# Antibody swaps against a helical DUF465 surface

This site, on a DUF465 domain-containing protein from Pseudomonadota, posed a mixed chemical problem. Its helices displayed leucines among lysines, arginines and polar side chains, so an antibody Fv had to cover hydrophobic surface without leaving buried charges unpaired. All structures and binding outcomes here were model predictions, and experiments might show something different.

Target: MVESDDEITQALLASSEDFKRLYQKHRGLKDHVHQANTGALPLDDISLENLKKQKLLLKDRMATMIKTYRDRKLAIRG

Starting Fv: VH: QVQLQQSGAELMKPGASVKISCKSTGYTFTSYWMEWIKQRPGHGLEWIGEIDPGDGNTNYNEKFKGKATFTADTSSNTAYMQLSSLTFEDSAVYYCARGPGRYIGPLPAYWGQGTSVTVSS VL: DIVMTQSPSSLSASLGGRVTITCKASQDILGLLGWYQHRPGKGPRLLIHYTSILHPGIPSRFSGGGSGRDYSFNISNLEPEDIATYYCLQFLLRPTFGGGTKLEIK

Computed backbone of the complex, before any changes:
């Protein structure tokens, strides 16, 4: 059986407080960056670059948790 | 103008319960989480937990599960924290603060004035 | 939980001077860190969020920086109203504060 990243995301949202917090933070940063890019929220270039970097780092952290979950599931089955 | 008005100081005996209120004005109460923070004398600040007044969802610091209970009354725009089975270690100043929501900025910028709880025999 | 180690616990400085406060996290917090000022008898005041972004209305003599596990906070041109306790707060996971730094002006 191969679970999609979306299925694993839903499982982690239901079972992991840490993942839930990361997911909420990533969504907030995504919206914040979007508002800054459209001019709805004025930020200087350095601040915007920092937010984009933080958003990417959050995405990478969540991707690692998804991979870890998948690897544990495969080990249990196998 | 965003304003969080907390209830007054409480003098309590060990074993009792106390309920602290936090009345919100100047914003849409159900659009933001409400955070609760403890400050003991000589100790720093400690996050107790949070409530989403829109749906009643709560997150508690594990240390405070069983100690603190959050509720919210959307008809009065008031959040509450109840502290049960009070001990001397519960003597502190307690803050409410407006948390995450649709406002830009993930950290609470608007805090109540604090509520002092003193537990003594 | 992510432990925030804040240093120093207290410090004394002269008017017009400069101070530096640091926080070290027990794990990488990805820059999701803020700084608060807490004056006696008042609620905490947000100064800086996302490591280095000044909250609106905060003077530019307050600044922050850092990355990974290591963060710093600076106050330049110290004024009497800066007498307070300062806290870092990580908000990557369950929020946890540093132990605080009590600033006195001599």
């Amino acid at each position: 059986m191969v679970e999609s990243d979306d299925e694993i995301t839903q499982a982690l949202l239901a079972s992991s407080e840490d993942f839930k917090r990361l997911y909420q933070k990533h969504r907030g940063l995504k919206d914040h960056v979007h508002q800054a890019n459209t001019g709805a929220l004025p930020l200087d270039d350095i601040s915007l670059e920092n937010l984009k970097k933080q958003k990417l780092l959050l995405k990478d952290r969540m991707a690692t948790m998804i991979k870890t979950y998948r690897d544990r599931k495969l080990a249990i089955r196998g | 103008q965003v304003q969080l008005q907390q209830s007054g100081a409480e003098l309590m005996k060990p074993g009792a319960s106390v309920k602290i209120s936090c009345k919100s004005t100047g914003y849409t109460f159900t659009s933001y989480w409400m955070e609760w923070i403890k400050q003991r004398p000589g100790h720093g600040l400690e996050w107790i937990g949070e409530i989403d007044p829109g749906d009643g969802n709560t997150n508690y610091n594990e240390k405070f599960k069983g100690k603190a209970t959050f509720t919210a009354d959307t008809s009065s725009n008031t959040a509450y924290m109840q502290l049960s089975s009070l001990t001397f270690e519960d003597s502190a100043v307690y803050y409410c603060a407006r948390g995450p929501g649709r406002y830009i900025g993930p950290l609470p910028a608007y805090w109540g004035q604090g509520t002092s709880v003193t537990v003594s025999s | 939980d992510i432990v925030m180690t804040q240093s120093p616990s207290s410090l004394s400085a002269s008017l017009g001077g400069r101070v530096t406060i640091t926080c070290k996290a027990s794990q990488d917090i990805l820059g999701l860190l803020g700084w608060y000022q807490h004056r006696p008898g008042k609620g905490p005041r947000l100064l800086i969020h996302y490591t280095s972004i000044l909250h609106p209305g905060i003077p530019s003599r307050f600044s922050g920086g850092g990355s990974g596990r290591d963060y710093s906070f600076n106050i330049s041109n110290l004024e009497p109203e800066d007498i307070a306790t300062y806290y870092c707060l990580q908000f990557l996971l369950r929020p946890t504060f540093g132990g605080g730094t009590k600033l006195e002006i001599k």

H: and L: mark the antibody's heavy and light chains, each numbered sequentially; unprefixed residues belong to the target. A script chose the swaps, and each trial was compared with the parent sequence, the best design up to that point.

## Trial 1

L:Y50M + L:I53E + L:F91M altered light-chain CDR2 and CDR3. L:Y50 had rested against L29, L51 and Q54, with a backbone hydrogen bond to Q54, and L:I53 against S47 and L51. L:F91 had lain against K25 and made a backbone hydrogen bond to it.

The predicted effect was negative, and the parent sequence stayed. The variant could not be placed reliably. Losing aromatic rings and putting a charge beside L51 may both have hurt.

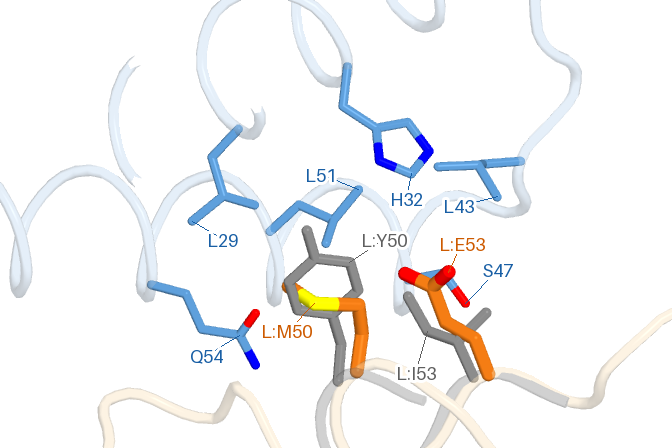
L:Y50M and L:I53E overlaid on the earlier pose near L29, L51 and Q54, with old side chains gray, new ones orange and target residues blue. Only one of the repeated predictions is pictured each time, with dashes for its possible hydrogen bonds; only those that persist from model to model count as bonds in the text.

## Trial 2

H:N59L + L:L92I + L:L93E came next. H:N59, in heavy CDR2, had grazed R21. In light CDR3, both leucines had contacted L22, and L:L93 also met D18.

By the model, this variant was less likely to bind, so it was dropped. Its pose was uncertain, though a glutamate beside acidic D18 and hydrophobic L22 was a plausible liability.

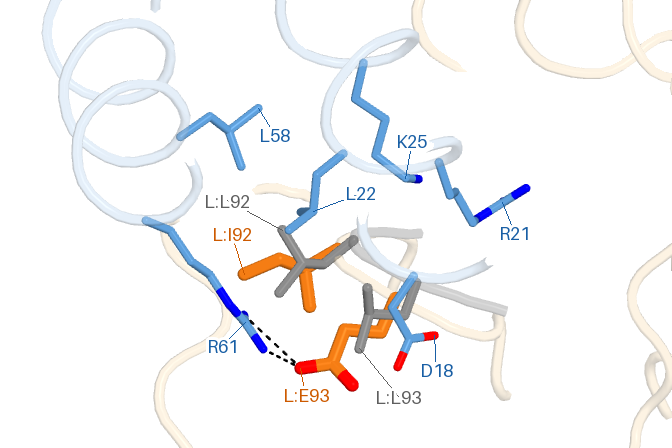
L:L93E and L:L92I near D18, R21 and L22.

## Trial 3

In L:G31R + L:R94S, the CDR1 glycine had made a backbone hydrogen bond to Q54, while the CDR3 arginine had only brushed R21.

The modelled interaction got weaker, and neither swap was kept. No dependable pose emerged. Arginine may have been too bulky where glycine had let the backbone approach the helix.

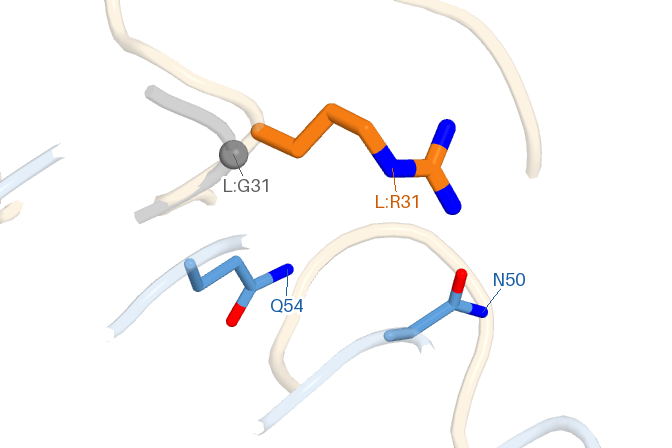
L:G31R beside N50 and Q54.

## Trial 4

H:I104Y + H:G105T + L:L32R changed heavy CDR3 and light CDR1. H:I104 had leaned on H32, which H:G105 scarcely reached, and L:L32 had contacted K25 and Q54.

The parent sequence held, as the predicted effect was negative. The binding geometry was unresolved, but arginine beside K25 could have introduced repulsion.

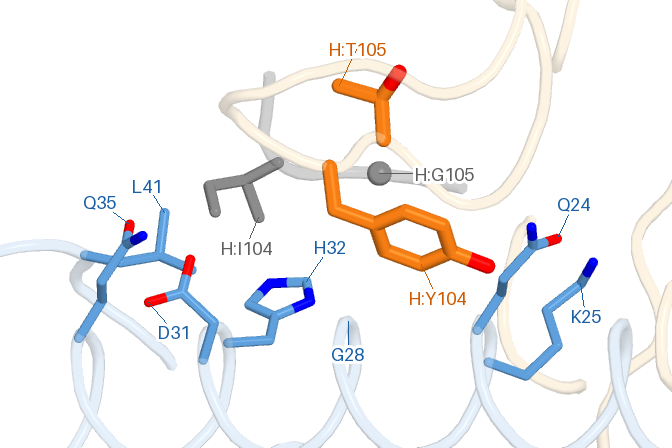
H:I104Y and H:G105T overlaid on the earlier pose near G28, D31 and H32.

## Trial 5

H:G105F + L:P95E replaced marginal residues in the CDR3 loops: the glycine had skimmed H32, and the proline R21.

This variant was more likely to bind, by the model, and became the parent sequence. Neither new side chain held a consistent target contact. L:R94 settled against R21 despite their like charges, and L:G31 lost its backbone hydrogen bond to Q54. These contacts did not explain the gain.

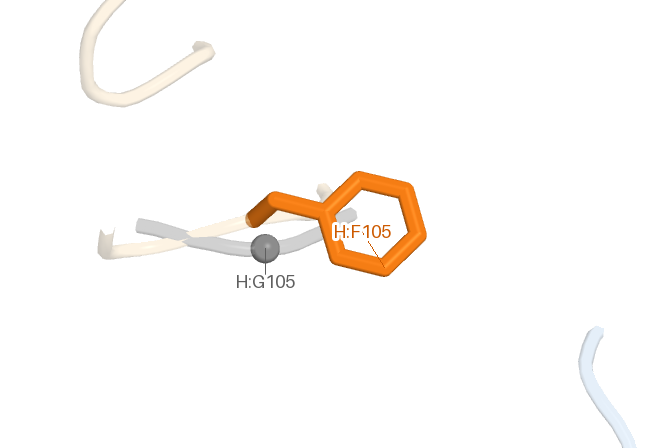
H:G105F, with no target residue close enough to draw.

## Trial 6

H:P100L + H:Y103W both fell in heavy CDR3. The proline had no lasting target contact, and the tyrosine had lightly touched D31, H32 and Q35.

The modelled interaction weakened, so the pair was set aside. H:W103 lay against G28, while H:L100 stayed off the target. The contacts gave no clear cause.

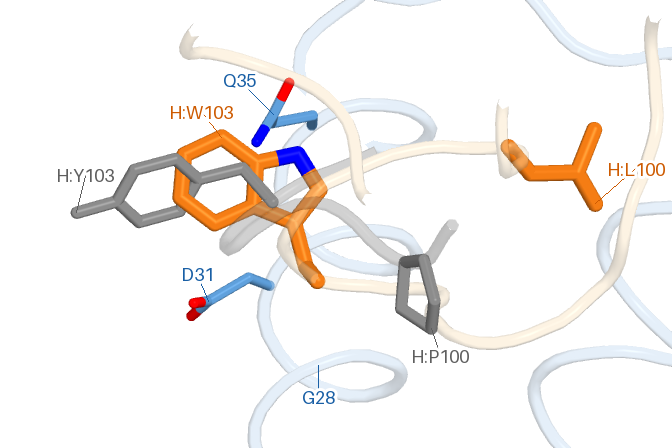
H:Y103W and H:P100L, with G28, D31 and Q35.

## Trial 7

L:D28Q + L:G31R changed light CDR1, where L:D28 had a backbone hydrogen bond to R61 and L:G31 now only grazed Q54.

The predicted effect was strongly negative, leaving the parent sequence unchanged. No reliable pose was found. Removing an acid and adding a base probably suited the R61 region poorly, and L:G31R had also appeared in the losing trial 3.

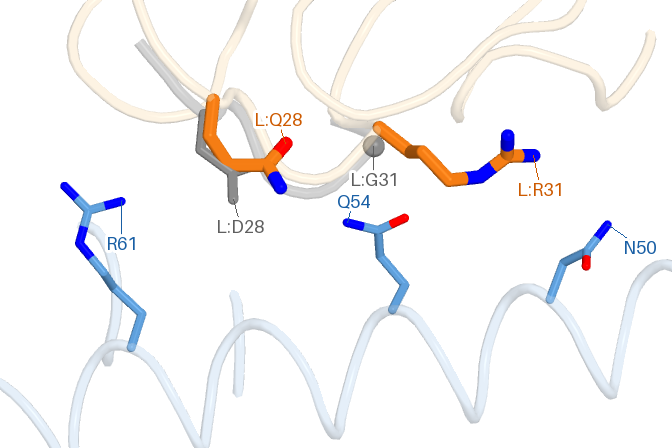
L:G31R and L:D28Q near N50, Q54 and R61.

## Trial 8

H:I104L + L:L30F + L:F91M kept all these positions hydrophobic. H:I104 had brushed H32, Q35 and L41, L:L30 had nestled against L57, L58 and R61, and L:F91 had a backbone hydrogen bond to K25.

By the model, the variant was far less likely to bind, and it was discarded. Its placement was uncertain. Shape apparently mattered as well as hydrophobicity, though no single swap could be blamed.

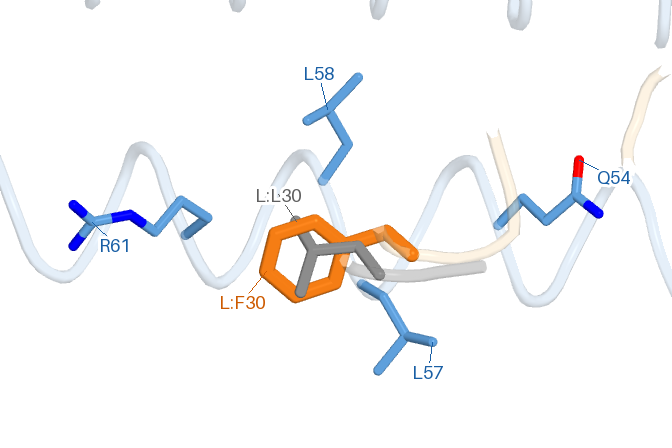
L:L30F among Q54, L57, L58 and R61.

## Trial 9

H:N57D + H:Y103W + L:L32N spanned both chains. H:N57, in CDR2, had no persistent contact, H:Y103 had skimmed D31, H32 and Q35, and L:L32 had rested on K25.

The modelled interaction got stronger, and all these swaps entered the parent sequence. H:W103 met L41 and made a backbone hydrogen bond to H32, as did H:R102. L:N32 hydrogen-bonded to Q54, and L:L30 gained a backbone hydrogen bond there. H:D57 stayed unengaged. L:Y50 moved from L29 and L51 to N50, which lost its bond to L:S52. The new polar pairing plausibly outweighed these losses.

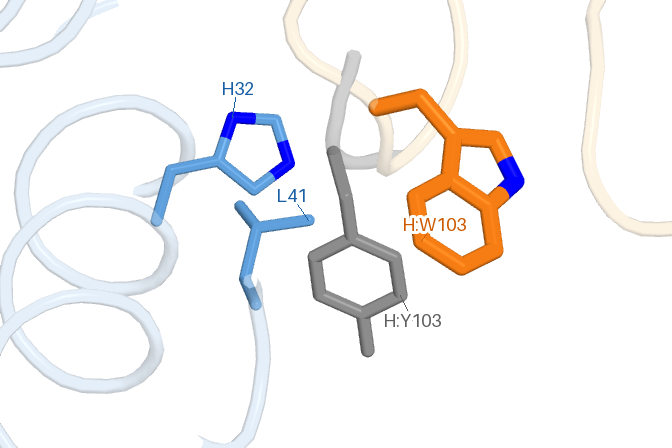
H:Y103W near H32 and L41, with the old binder overlaid on the new pose.

## Trial 10

H:W103Y + L:N32L restored the starting residues at these positions. The tryptophan had engaged H32 and L41, and the asparagine had hydrogen-bonded to Q54.

The predicted effect was negative, so the reversal was not kept. In a shifted pose, H:Y103 met R27 and D31, L:L32 met K25 and L58, and H:D57 paired with K20. Backbone hydrogen bonds to H32, Q54 and R61 disappeared. This suggested that the tryptophan, the asparagine or both had contributed in trial 9.

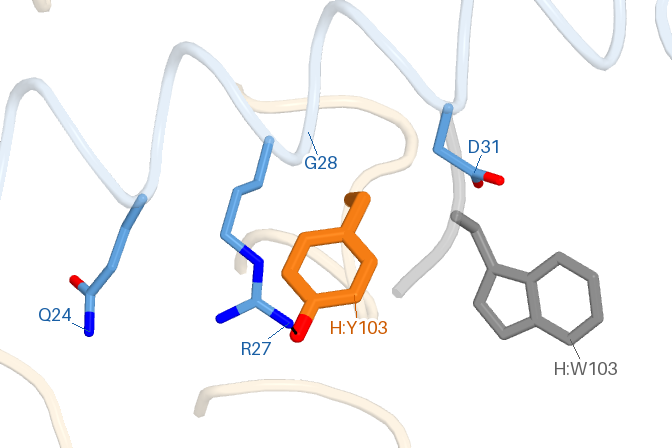
H:W103Y near R27 and D31, with the old binder overlaid on the new pose.

## Trial 11

H:I104A + L:L92F shrank one CDR3 side chain and enlarged another. H:I104 had been contacting L43, and L:L92 had covered L22.

The modelled interaction became much weaker, and the parent sequence remained. H:A104 lost consistent contact, while L:F92 spread across L22, L58 and R61. The pose moved, pairing H:D57 with K20 but breaking the backbone hydrogen bond between L:D28 and R61. Lost isoleucine packing or crowding by the ring could have been responsible.

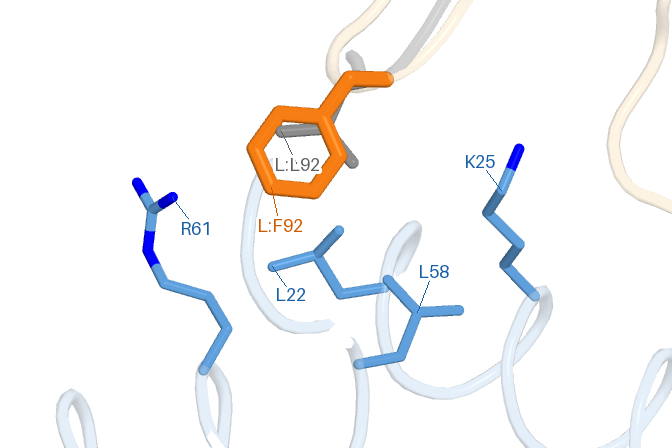
L:L92F among L22, K25, L58 and R61.

## Trial 12

With H:W103F + L:R94V, the outgoing tryptophan had engaged H32 and L41, and the arginine had been just within reach of R21.

The predicted effect was about neutral, and the parent sequence was retained. H:F103 only brushed H32, while L:V94 rested against R21. Either both swaps were tolerated, or removing a positive charge near R21 offset the smaller ring.

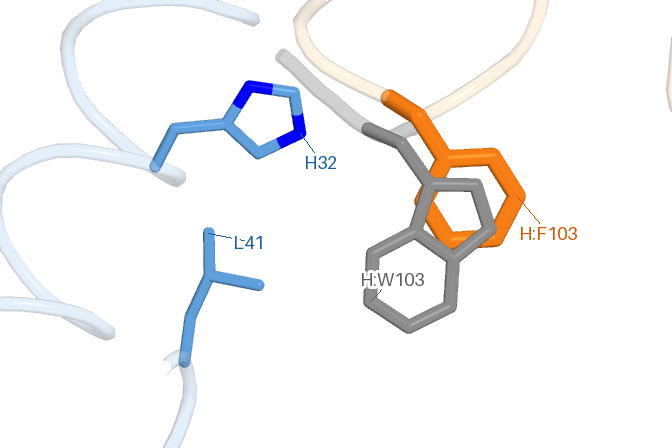
H:W103F beside H32 and L41.

## Trial 13

H:I104S + L:D28E + L:N32D replaced residues with distinct roles. H:I104 had contacted L43, L:D28 had held R61 by a salt bridge and a backbone hydrogen bond, and L:N32 had bonded to Q54.

The variant was much less likely to bind, by the model, and was dropped. It had no trustworthy pose. Serine offered little hydrophobic surface, and the light-chain swaps may have disturbed closely fitted polar contacts.

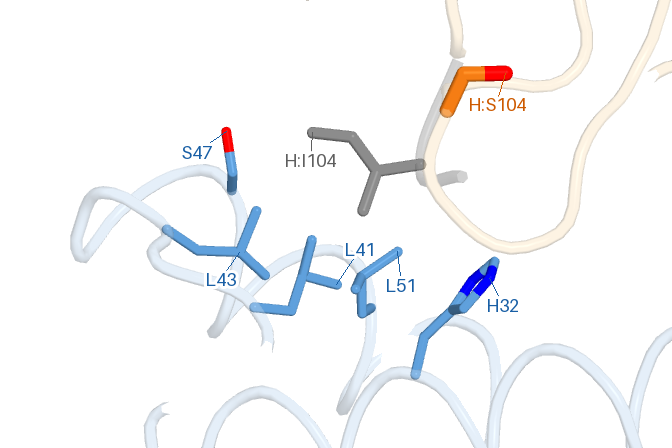
H:I104S overlaid on the earlier pose near H32, L41 and L43.

## Trial 14

H:W103Y + L:N32L + L:F91E repeated trial 10 with an added swap. The old residues had engaged H32 and L41, Q54, and K25, respectively.

Here the predicted effect was strongly negative, and nothing was carried forward. The pose shifted, with H:Y103 against D31 and L:L32 against L58, and backbone hydrogen bonds to H32 and Q54 were lost. L:E91 kept the backbone bond to K25 and added a salt bridge. Since the loss exceeded that of trial 10, the ion pair apparently could not replace phenylalanine, whose ring may have supported the loops.

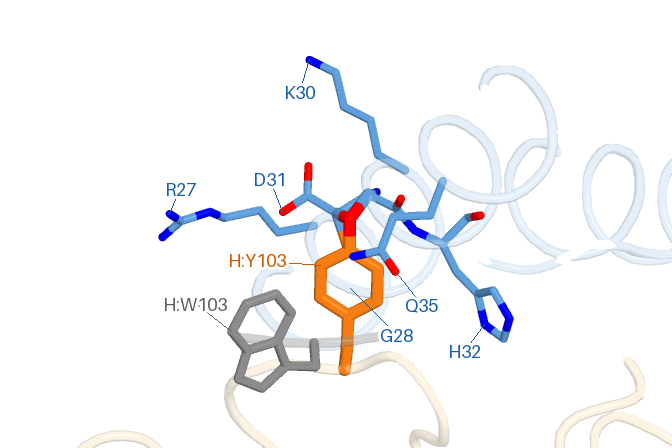
H:W103Y near D31 and H32, with the old binder overlaid on the new pose.

## Trial 15

H:P100L + H:P106D replaced prolines in heavy CDR3, neither of which had kept contact with the target.

The modelled interaction got far stronger, and this became the parent sequence. The new residues also stayed off the target, but the pose shifted. Heavy CDR2 gathered around R21: H:D57 formed a salt bridge, H:T58 a backbone hydrogen bond, and H:N59 lay alongside. H:R102 lost its backbone bond to H32. Because proline restricts the backbone, the swaps may have let the loop reshape. H:P100L had been in the losing trial 6, so its own contribution remained unclear.

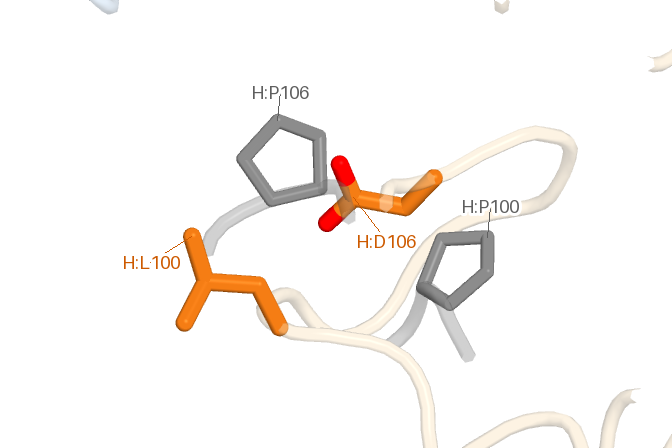
H:P100L and H:P106D, with the old binder overlaid on the new pose and no target residue close enough to draw.

## The best design

The trial 15 variant was best overall, with a confidently modelled interface, and was far more likely to bind than the start, by the model. It carried H:N57D + H:P100L + H:Y103W + H:G105F + H:P106D + L:L32N + L:P95E.

Final Fv: VH: QVQLQQSGAELMKPGASVKISCKSTGYTFTSYWMEWIKQRPGHGLEWIGEIDPGDGDTNYNEKFKGKATFTADTSSNTAYMQLSSLTFEDSAVYYCARGLGRWIFDLPAYWGQGTSVTVSS VL: DIVMTQSPSSLSASLGGRVTITCKASQDILGNLGWYQHRPGKGPRLLIHYTSILHPGIPSRFSGGGSGRDYSFNISNLEPEDIATYYCLQFLLRETFGGGTKLEIK

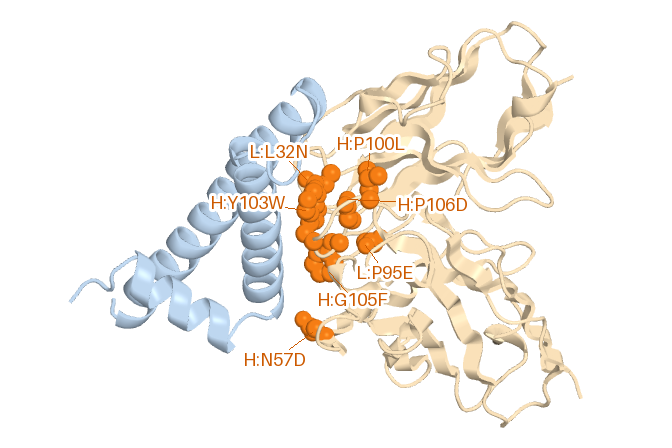
The final complex, with the target pale blue, the binder pale orange and side chains differing from the start as orange spheres.

## What this target wants

The predictions favored polar partners for the target's charges and amides. In the final pose, H:D57, H:T58 and H:N59 held R21, while L:R94 paired with D18. L:N32 hydrogen-bonded to K25 and Q54. Backbone hydrogen bonds linked H:F105, L:F91 and L:L92 to K25, L:L30 to Q54, and L:D28 to R61.

They also favored well-fitted hydrophobic side chains. H:W103 covered K25, G28, L29, H32 and L51, although phenylalanine had been tolerated there alongside L:R94V in an earlier pose. H:I104 and H:F105 lay against R21, L:L92 and L:L93 against L22, L:L30 against L57, and L:Y50 against N50 and Q54. Replacing the heavy CDR3 prolines together was favored despite their lack of direct contact.

The predictions disfavored variants with arginine at L:31 or L:32, glutamate at L:53, L:91 or L:93, or any tested replacement of H:I104, L:D28, L:F91 or L:L92. These swaps always came in groups, so most were suspects rather than isolated causes.